A lysine on a helix of the ribonuclease P protein component from Chloroflexota stands out in the site considered here, its positive charge facing the loops of an antibody Fv. All structures and effects that follow come from computation, and none has been measured in an experiment.

The target sequence is: MERKKRLNRTTDIQRVRQKGKSFPHPLLVLIVLSGEDQPECQIGVIATKSIGGAVERNRAKRLIRVSVDEVINTIRPDVKALIIARKPIVQADVSEVSAALHLMIHKAKICI

The starting antibody is: VH: QVQLVQSGAEVKKPGSSVKVSCKASGGSANVHNISWVRQAPGQGLEWMGWIDSLPDETNYAQKFQGRVIITADESSNTAYMELNSLKSEDTAVYYCAKPPSGSDDKGGEGLRGAFDIWGQGTMVTVSS VL: DIVLTQTPLSLPVSLGDQASISCRSSQSVVDKFGDTLLHWYLQKPGQSPKLLIYKVSNRLSGVPDRFSGSGSGTDFTLKISRVEAEDLGVYFCSQPLENRAVTFGAGTKLELK

The two are predicted to dock like this:
Amino acid sequence: MERKKRLNRTTDIQRVRQKGKSFPHPLLVLIVLSGEDQPECQIGVIATKSIGGAVERNRAKRLIRVSVDEVINTIRPDVKALIIARKPIVQADVSEVSAALHLMIHKAKICI
Amino acid sequence: QVQLVQSGAEVKKPGSSVKVSCKASGGSANVHNISWVRQAPGQGLEWMGWIDSLPDETNYAQKFQGRVIITADESSNTAYMELNSLKSEDTAVYYCAKPPSGSDDKGGEGLRGAFDIWGQGTMVTVSS
Amino acid sequence: DIVLTQTPLSLPVSLGDQASISCRSSQSVVDKFGDTLLHWYLQKPGQSPKLLIYKVSNRLSGVPDRFSGSGSGTDFTLKISRVEAEDLGVYFCSQPLENRAVTFGAGTKLELK
């Protein structure tokens, strides 16, 4: 995932968590904030210690980032989003995570 | 579409503890952003604390700090509130509550901290 | 903690009356992103509270348009243009500012004369 499309500033992450619309799925939660004045969409990925140790968290982040890369060019540039891994993702493969993300992006109506 | 179903009423002695459960079901059920609010008989609403969508993150009202423990079990979609060292003043109905999700199509943005979905309440009576 | 003071505590009405409920906060309820976090709930007898209005003036989906919220600064008002029987109960204002305890007003009981 390109550096310029990463949501990593603490104040931006707090704003999306406080103001964004939440779209939960068994594997992940998508939180979106639309109408942002920016050149490109910004996407953050979070995996907390609640899902497991460092190995599990790093795998979860990698699965999510691979899935985001498949769709990132279809997301409107006015979007800030967070994707938070849920514990069941530890047992999921990339196809299941990709399907989850596609479904939530569709429900959130954030595609070009 | 999401429903919160709480455990049944309890009668407790002073000095004991109570643990109330709150199970989320239906739709995209989850226990993210669960708050606990109590209401003493004939009184108003009092927020006790919450658990964030990041389950290792909790916030407690200062009044309850050290006496309340709020937890969540993602695998069972159940949140818990434990209140220790009970006093007669803790006699109340205890509610779990959560904000609406975007999938519920309730409209509005930034509804975190607004409680649309409430459990049915659990009466806890503390008497000697 | 931010104190919310509701007036009146009891509001007797006849069906079809206008009703007005005040909520005053002890300090600003504007968050660091510029939103005024003042919400209104209705608790009908024997039921859990229900959210009506969020962020001062926004009706939740399904809430009748006879309900309106207004206010700025520390003074807020909920109005009901024509009270119906289903509107009876206790109304609470609430503020959930970040990094603070969520607080509620003491409630206003809307009841028949």

Numbering runs sequentially along each chain. Antibody residues are marked heavy-chain or light-chain, and the rest are the target's. At the start, that lysine, Lys19, forms salt bridges with light-chain Asp31 and Asp35, while Arg17 pairs with heavy-chain Asp52 and Glu57. Heavy-chain Leu54 lies against Arg17, Thr48 and Ile84, and heavy-chain Gly102 makes a backbone hydrogen bond with Ser22.

What does heavy-chain L111E do in CDR-H3? Predicted affinity rises, and this design becomes the current lead. The leucine has no stable partner, whereas glutamate rests against Lys19 and forms a salt bridge with it. An acid probably suits these basic surroundings better, even though heavy-chain Ser28 and Ser101 loosen their hold on Pro24 and heavy-chain Leu54 leaves Arg17.

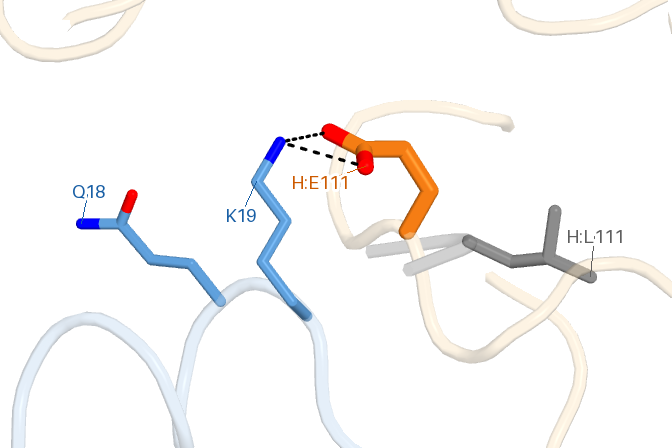
Heavy-chain L111E beside Gln18 and Lys19, with the old side chain gray, the new one orange and target residues blue. Here and below, any dashes link polar atoms that lie close in one sampled model; the description keeps to bonds found in a majority of the models.

How does light-chain L37F fare in CDR-L1? It underperforms the current lead in silico by a wide margin. Leucine only grazes Lys19, and with phenylalanine the complex cannot be modelled reliably. The ring may be too bulky here, but there are no trustworthy contacts to confirm that.

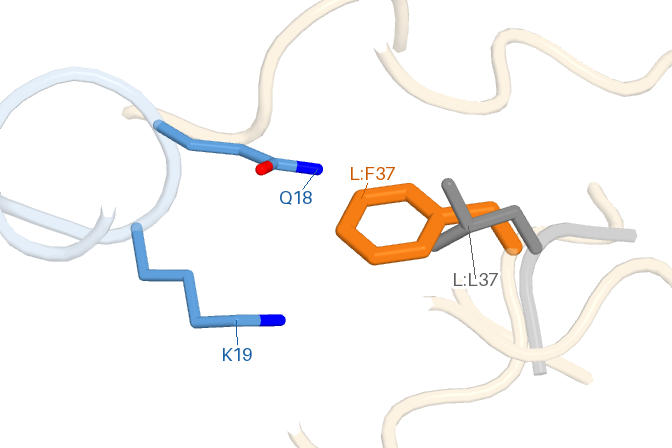
Light-chain L37F near Gln18 and Lys19.

What follows from heavy-chain P55F in CDR-H2? This design outperforms the current lead in silico and takes its place. Proline touches Arg17 and Thr48; phenylalanine keeps Arg17 and reaches Ile46 and Ile84 on the target's strands. Covering those nonpolar side chains with a large ring is the likely benefit.

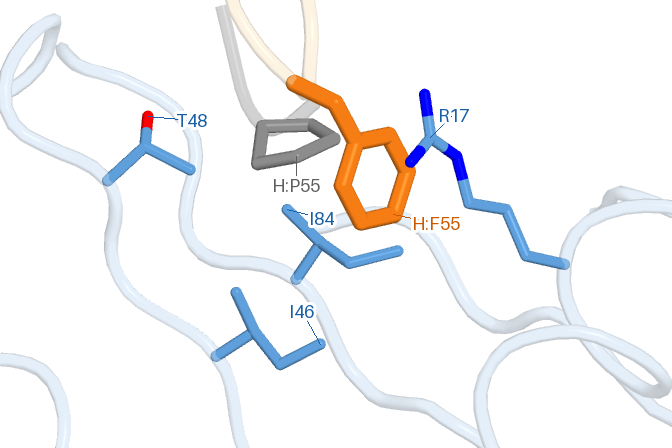
Heavy-chain P55F among Arg17, Ile46, Thr48 and Ile84.

And a larger ring there, with heavy-chain F55W? Predicted affinity holds about level, so phenylalanine stays. Tryptophan retains Arg17 and Ile84 and trades Ile46 for Leu82, while light-chain Glu98 gains a hydrogen bond to Gln18. One hydrophobic contact seems about as useful as the other.

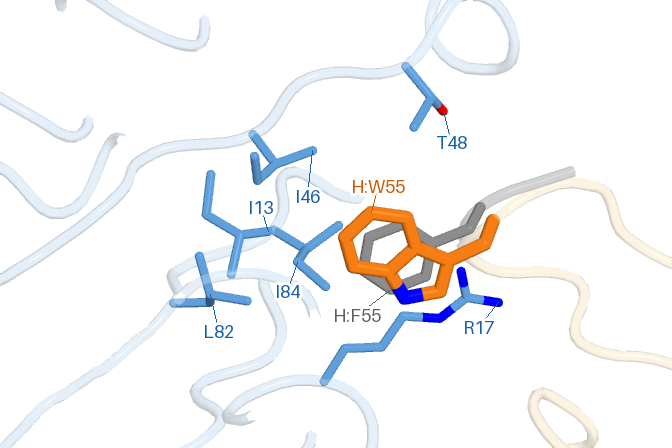
Heavy-chain F55W with Arg17, Ile46, Leu82 and Ile84.

What comes of heavy-chain S101P in CDR-H3? The trial ends roughly even in silico, and serine is kept. Serine skims Ser22 and Pro24, and proline skims only Ser22. Heavy-chain Ser103 now meets Phe23 and heavy-chain Glu109 forms a salt bridge with Lys21, without a net benefit.

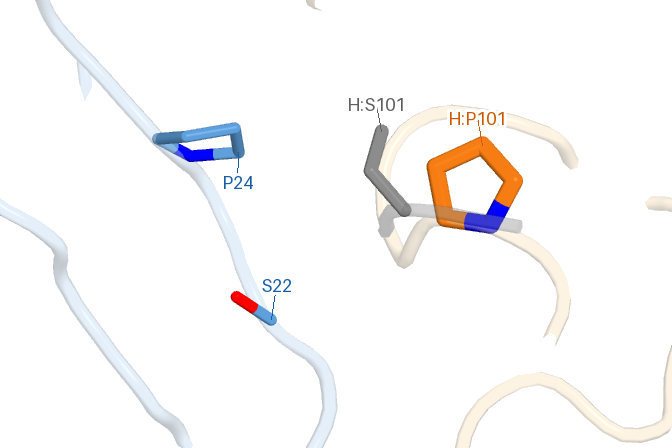
Heavy-chain S101P next to Ser22 and Pro24.

How does the same loop take heavy-chain G110Q? Predicted affinity hardly moves, and glycine remains. Its faint contacts with Gln18, Lys19 and Gly20 give way to glutamine lying against Lys21. Meanwhile heavy-chain Glu109 loses Lys21 and light-chain Phe33 loses Gln18, so gains and losses may cancel.

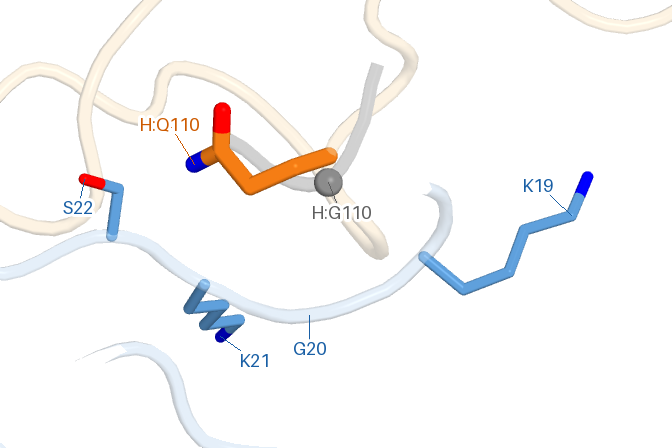
Heavy-chain G110Q alongside Lys19, Gly20, Lys21 and Ser22.

What happens when heavy-chain F55E puts an acid beside Arg17? Predicted affinity falls, and the replacement is dropped. Glutamate touches Arg17 and forms a salt bridge with it, but gives up the ring's contacts with Ile46 and Ile84. Hydrophobic cover appears to be worth more here than another charge pair, even with new contacts from heavy-chain Ser101 to Ser22 and light-chain Phe33 to Gln14.

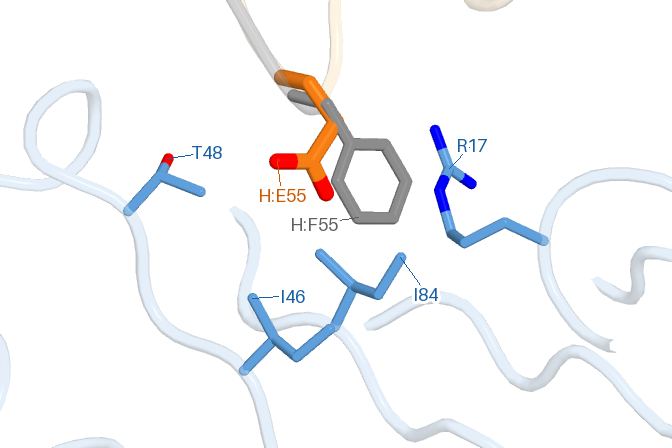
Heavy-chain F55E among Arg17, Ile46, Thr48 and Ile84.

What is the effect of light-chain F33W in CDR-L1? It about matches the current lead in silico and is not adopted. Phenylalanine already lies along Arg15, Gln18 and Lys19, and tryptophan adds Gln14. The smaller ring apparently covers enough of this helix.

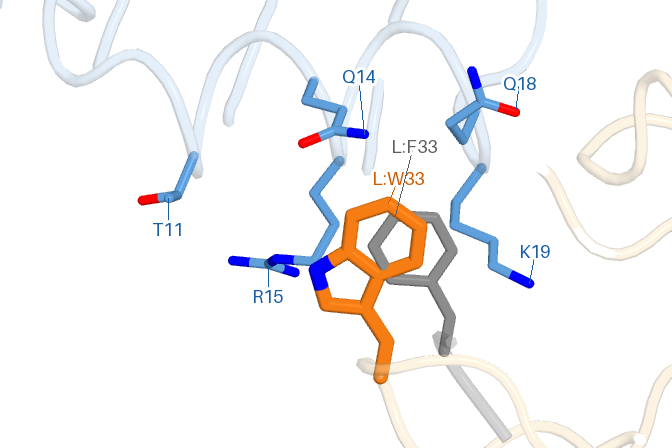
Light-chain F33W against Gln14, Arg15, Gln18 and Lys19.

Where does light-chain E98N in CDR-L3 leave the design? Predicted affinity is essentially unchanged, and glutamate stays. The shorter asparagine loses the contact with Gln18, while heavy-chain Ser101 gains a hydrogen bond to the Ser22 backbone. Either the lost contact matters little or the new one offsets it.

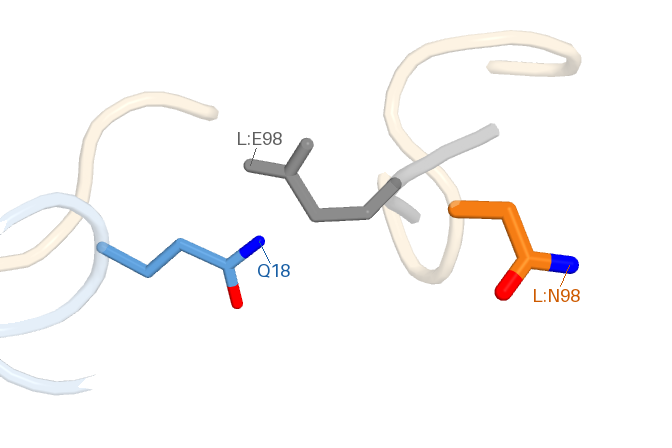
Light-chain E98N near Gln18.

What about adding a methyl group with heavy-chain G102A? The result is a near tie in silico, so glycine is retained. The backbone hydrogen bond with Ser22 survives, alanine touches Phe23, and light-chain Phe33 shifts from Gln18 to Gln14. There seems to be room for a small side chain, but little reward.

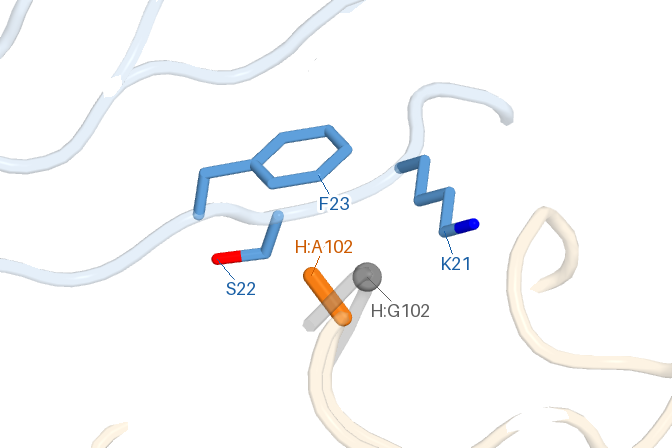
Heavy-chain G102A beside Lys21, Ser22 and Phe23.

How does removing a positive charge with heavy-chain R112Q turn out? Predicted affinity stays about where it is, as does the current lead. Arginine sits near the like charge of Arg17, whereas neutral glutamine rests on Gln18. Heavy-chain Asp56 and Ser101 gain hydrogen bonds and light-chain Phe33 reaches Gln14, but light-chain Glu98 loses Gln18. The contacts do not explain why these mostly favorable shifts bring no gain.

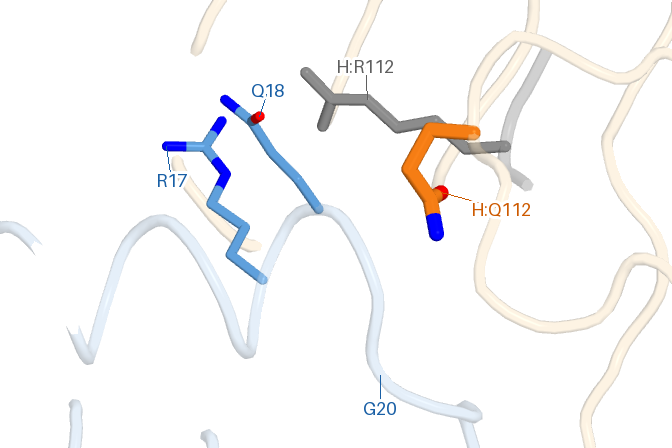
Heavy-chain R112Q with Arg17, Gln18 and Gly20.

What if heavy-chain E111D shortens the acid facing Lys19? The designs perform much alike in silico, and glutamate is carried on. Aspartate loses the salt bridge and finds no lasting contact. This suggests that the earlier gain owes more to nearby negative charge, or to removing leucine, than to that particular bridge.

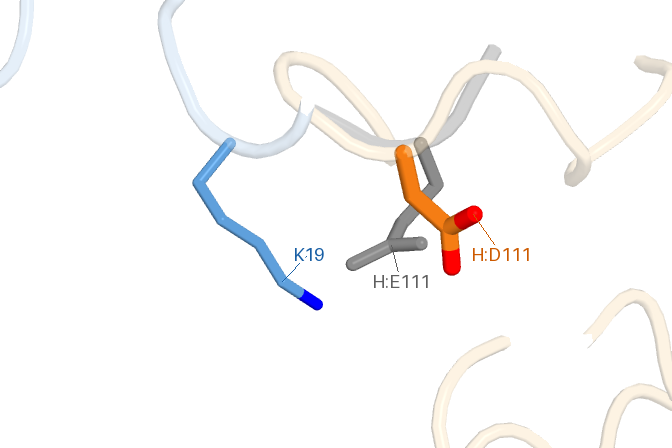
Heavy-chain E111D near Lys19.

What does reversing a charge with light-chain D35R bring? The design underperforms in silico and is set aside. Aspartate's salt bridge to Lys19 gives way to a hydrogen bond from arginine to the Gln18 backbone, and light-chain Glu98 also bonds to Gln18. Heavy-chain Glu111 and light-chain Asp31 lose their bridges to Lys19 too, so the added positive charge seems to disrupt the whole acidic cluster.

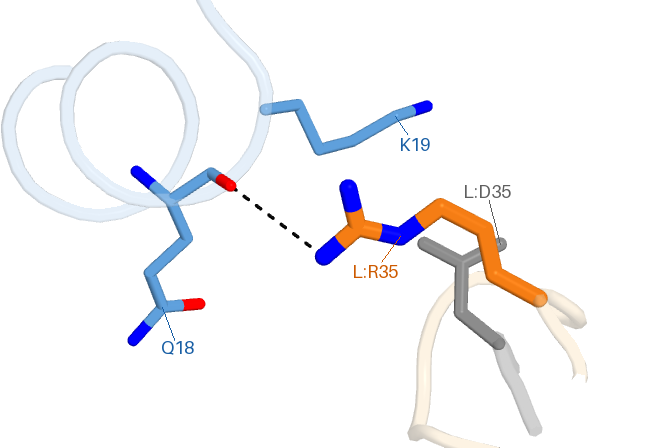
Light-chain D35R beside Gln18 and Lys19.

How does light-chain L37I compare? Predicted affinity is little altered, and leucine stays. Both isomers merely brush Lys19; elsewhere, heavy-chain Asp56 gains Thr48, light-chain Phe33 gains Gln14 and light-chain Glu98 loses Gln18. Taken with the phenylalanine trial, this points to a limit on size at this position.

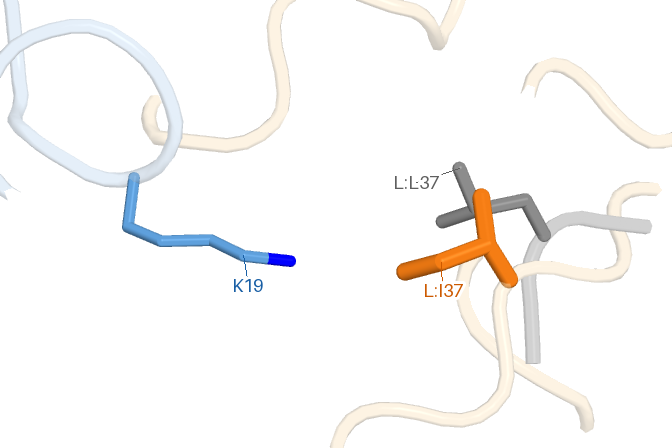
Light-chain L37I next to Lys19.

What results from heavy-chain L54S in CDR-H2? Predicted affinity falls, so leucine is kept. In the current lead it sits against Val29, whereas serine touches Ile84. Heavy-chain His32 takes up Val29, and heavy-chain Asp56 contacts Thr48 and the Lys49 backbone. These adjustments presumably cannot make up for losing a nonpolar side chain on the strands.

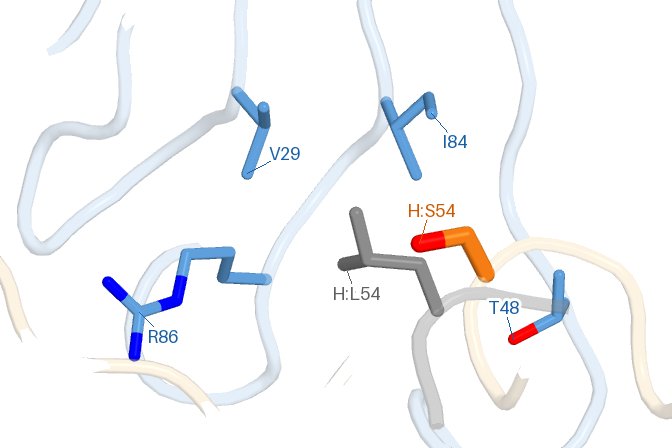
Heavy-chain L54S among Val29, Thr48, Ile84 and Arg86.

And what of heavy-chain N33Y in CDR-H1? It outperforms the current lead in silico and is carried forward. Neither asparagine nor tyrosine holds a persistent contact with the target. Elsewhere, heavy-chain Asp56 gains a hydrogen bond to Thr48, heavy-chain Glu74 settles against Arg86 and heavy-chain Glu111 against Lys19, while light-chain Phe33 leaves Gln18. Tyrosine may act indirectly by shaping neighboring loops, though the contacts do not establish how.

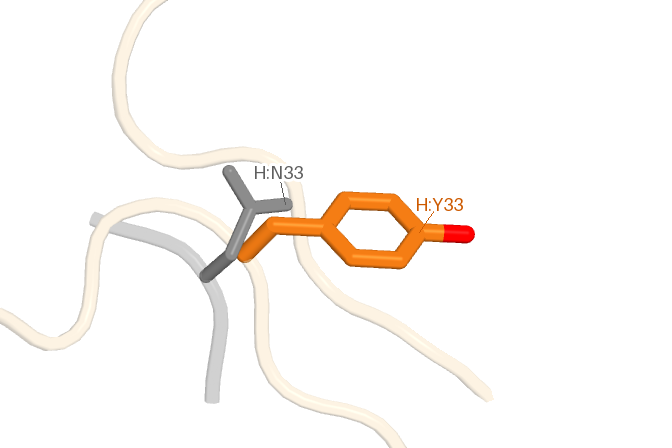
Heavy-chain N33Y, with no target residue close enough to be drawn.

The best design overall combines heavy-chain N33Y/P55F/L111E, and its predicted affinity is far above that of the starting antibody.

Its sequence is: VH: QVQLVQSGAEVKKPGSSVKVSCKASGGSANVHYISWVRQAPGQGLEWMGWIDSLFDETNYAQKFQGRVIITADESSNTAYMELNSLKSEDTAVYYCAKPPSGSDDKGGEGERGAFDIWGQGTMVTVSS VL: DIVLTQTPLSLPVSLGDQASISCRSSQSVVDKFGDTLLHWYLQKPGQSPKLLIYKVSNRLSGVPDRFSGSGSGTDFTLKISRVEAEDLGVYFCSQPLENRAVTFGAGTKLELK

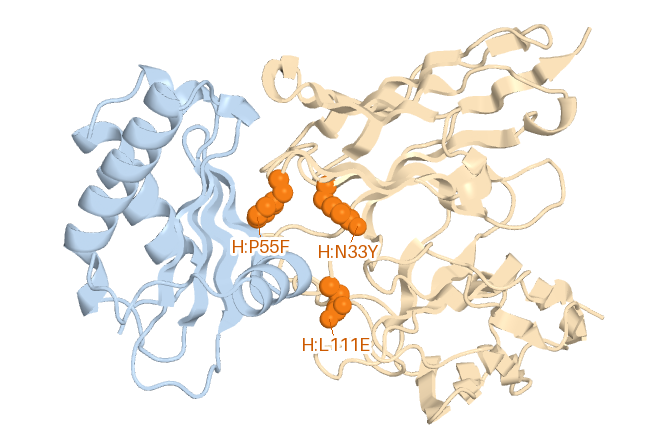
The whole final complex, with the target pale blue, the antibody pale orange and side chains that differ from the start as orange spheres.

What, then, does this target want from a binder? The predictions favor acids around its basic residues: light-chain Asp31 and Asp35 and heavy-chain Glu111 at Lys19, with aspartate serving about equally at that last position. Heavy-chain Asp52 and Glu57 at Arg17 and heavy-chain Glu74 at Arg86 follow the same pattern, although no trial tests them.

On the strands, the predictions favor nonpolar cover, with an aromatic ring at heavy-chain position 55 over Ile84 and its neighbors, and leucine at heavy-chain position 54 against Val29. Either tested ring at light-chain position 33 suits the helix, and glycine or alanine at heavy-chain position 102 preserves the backbone bond to Ser22. Tyrosine is preferred to asparagine at heavy-chain position 33, despite having no steady contact of its own.

The same predictions argue against a positive charge at light-chain position 35, a bulky ring at light-chain position 37, and trading the hydrophobic side chains at heavy-chain positions 54 and 55 for small polar or acidic ones, even when the trade offers a new salt bridge.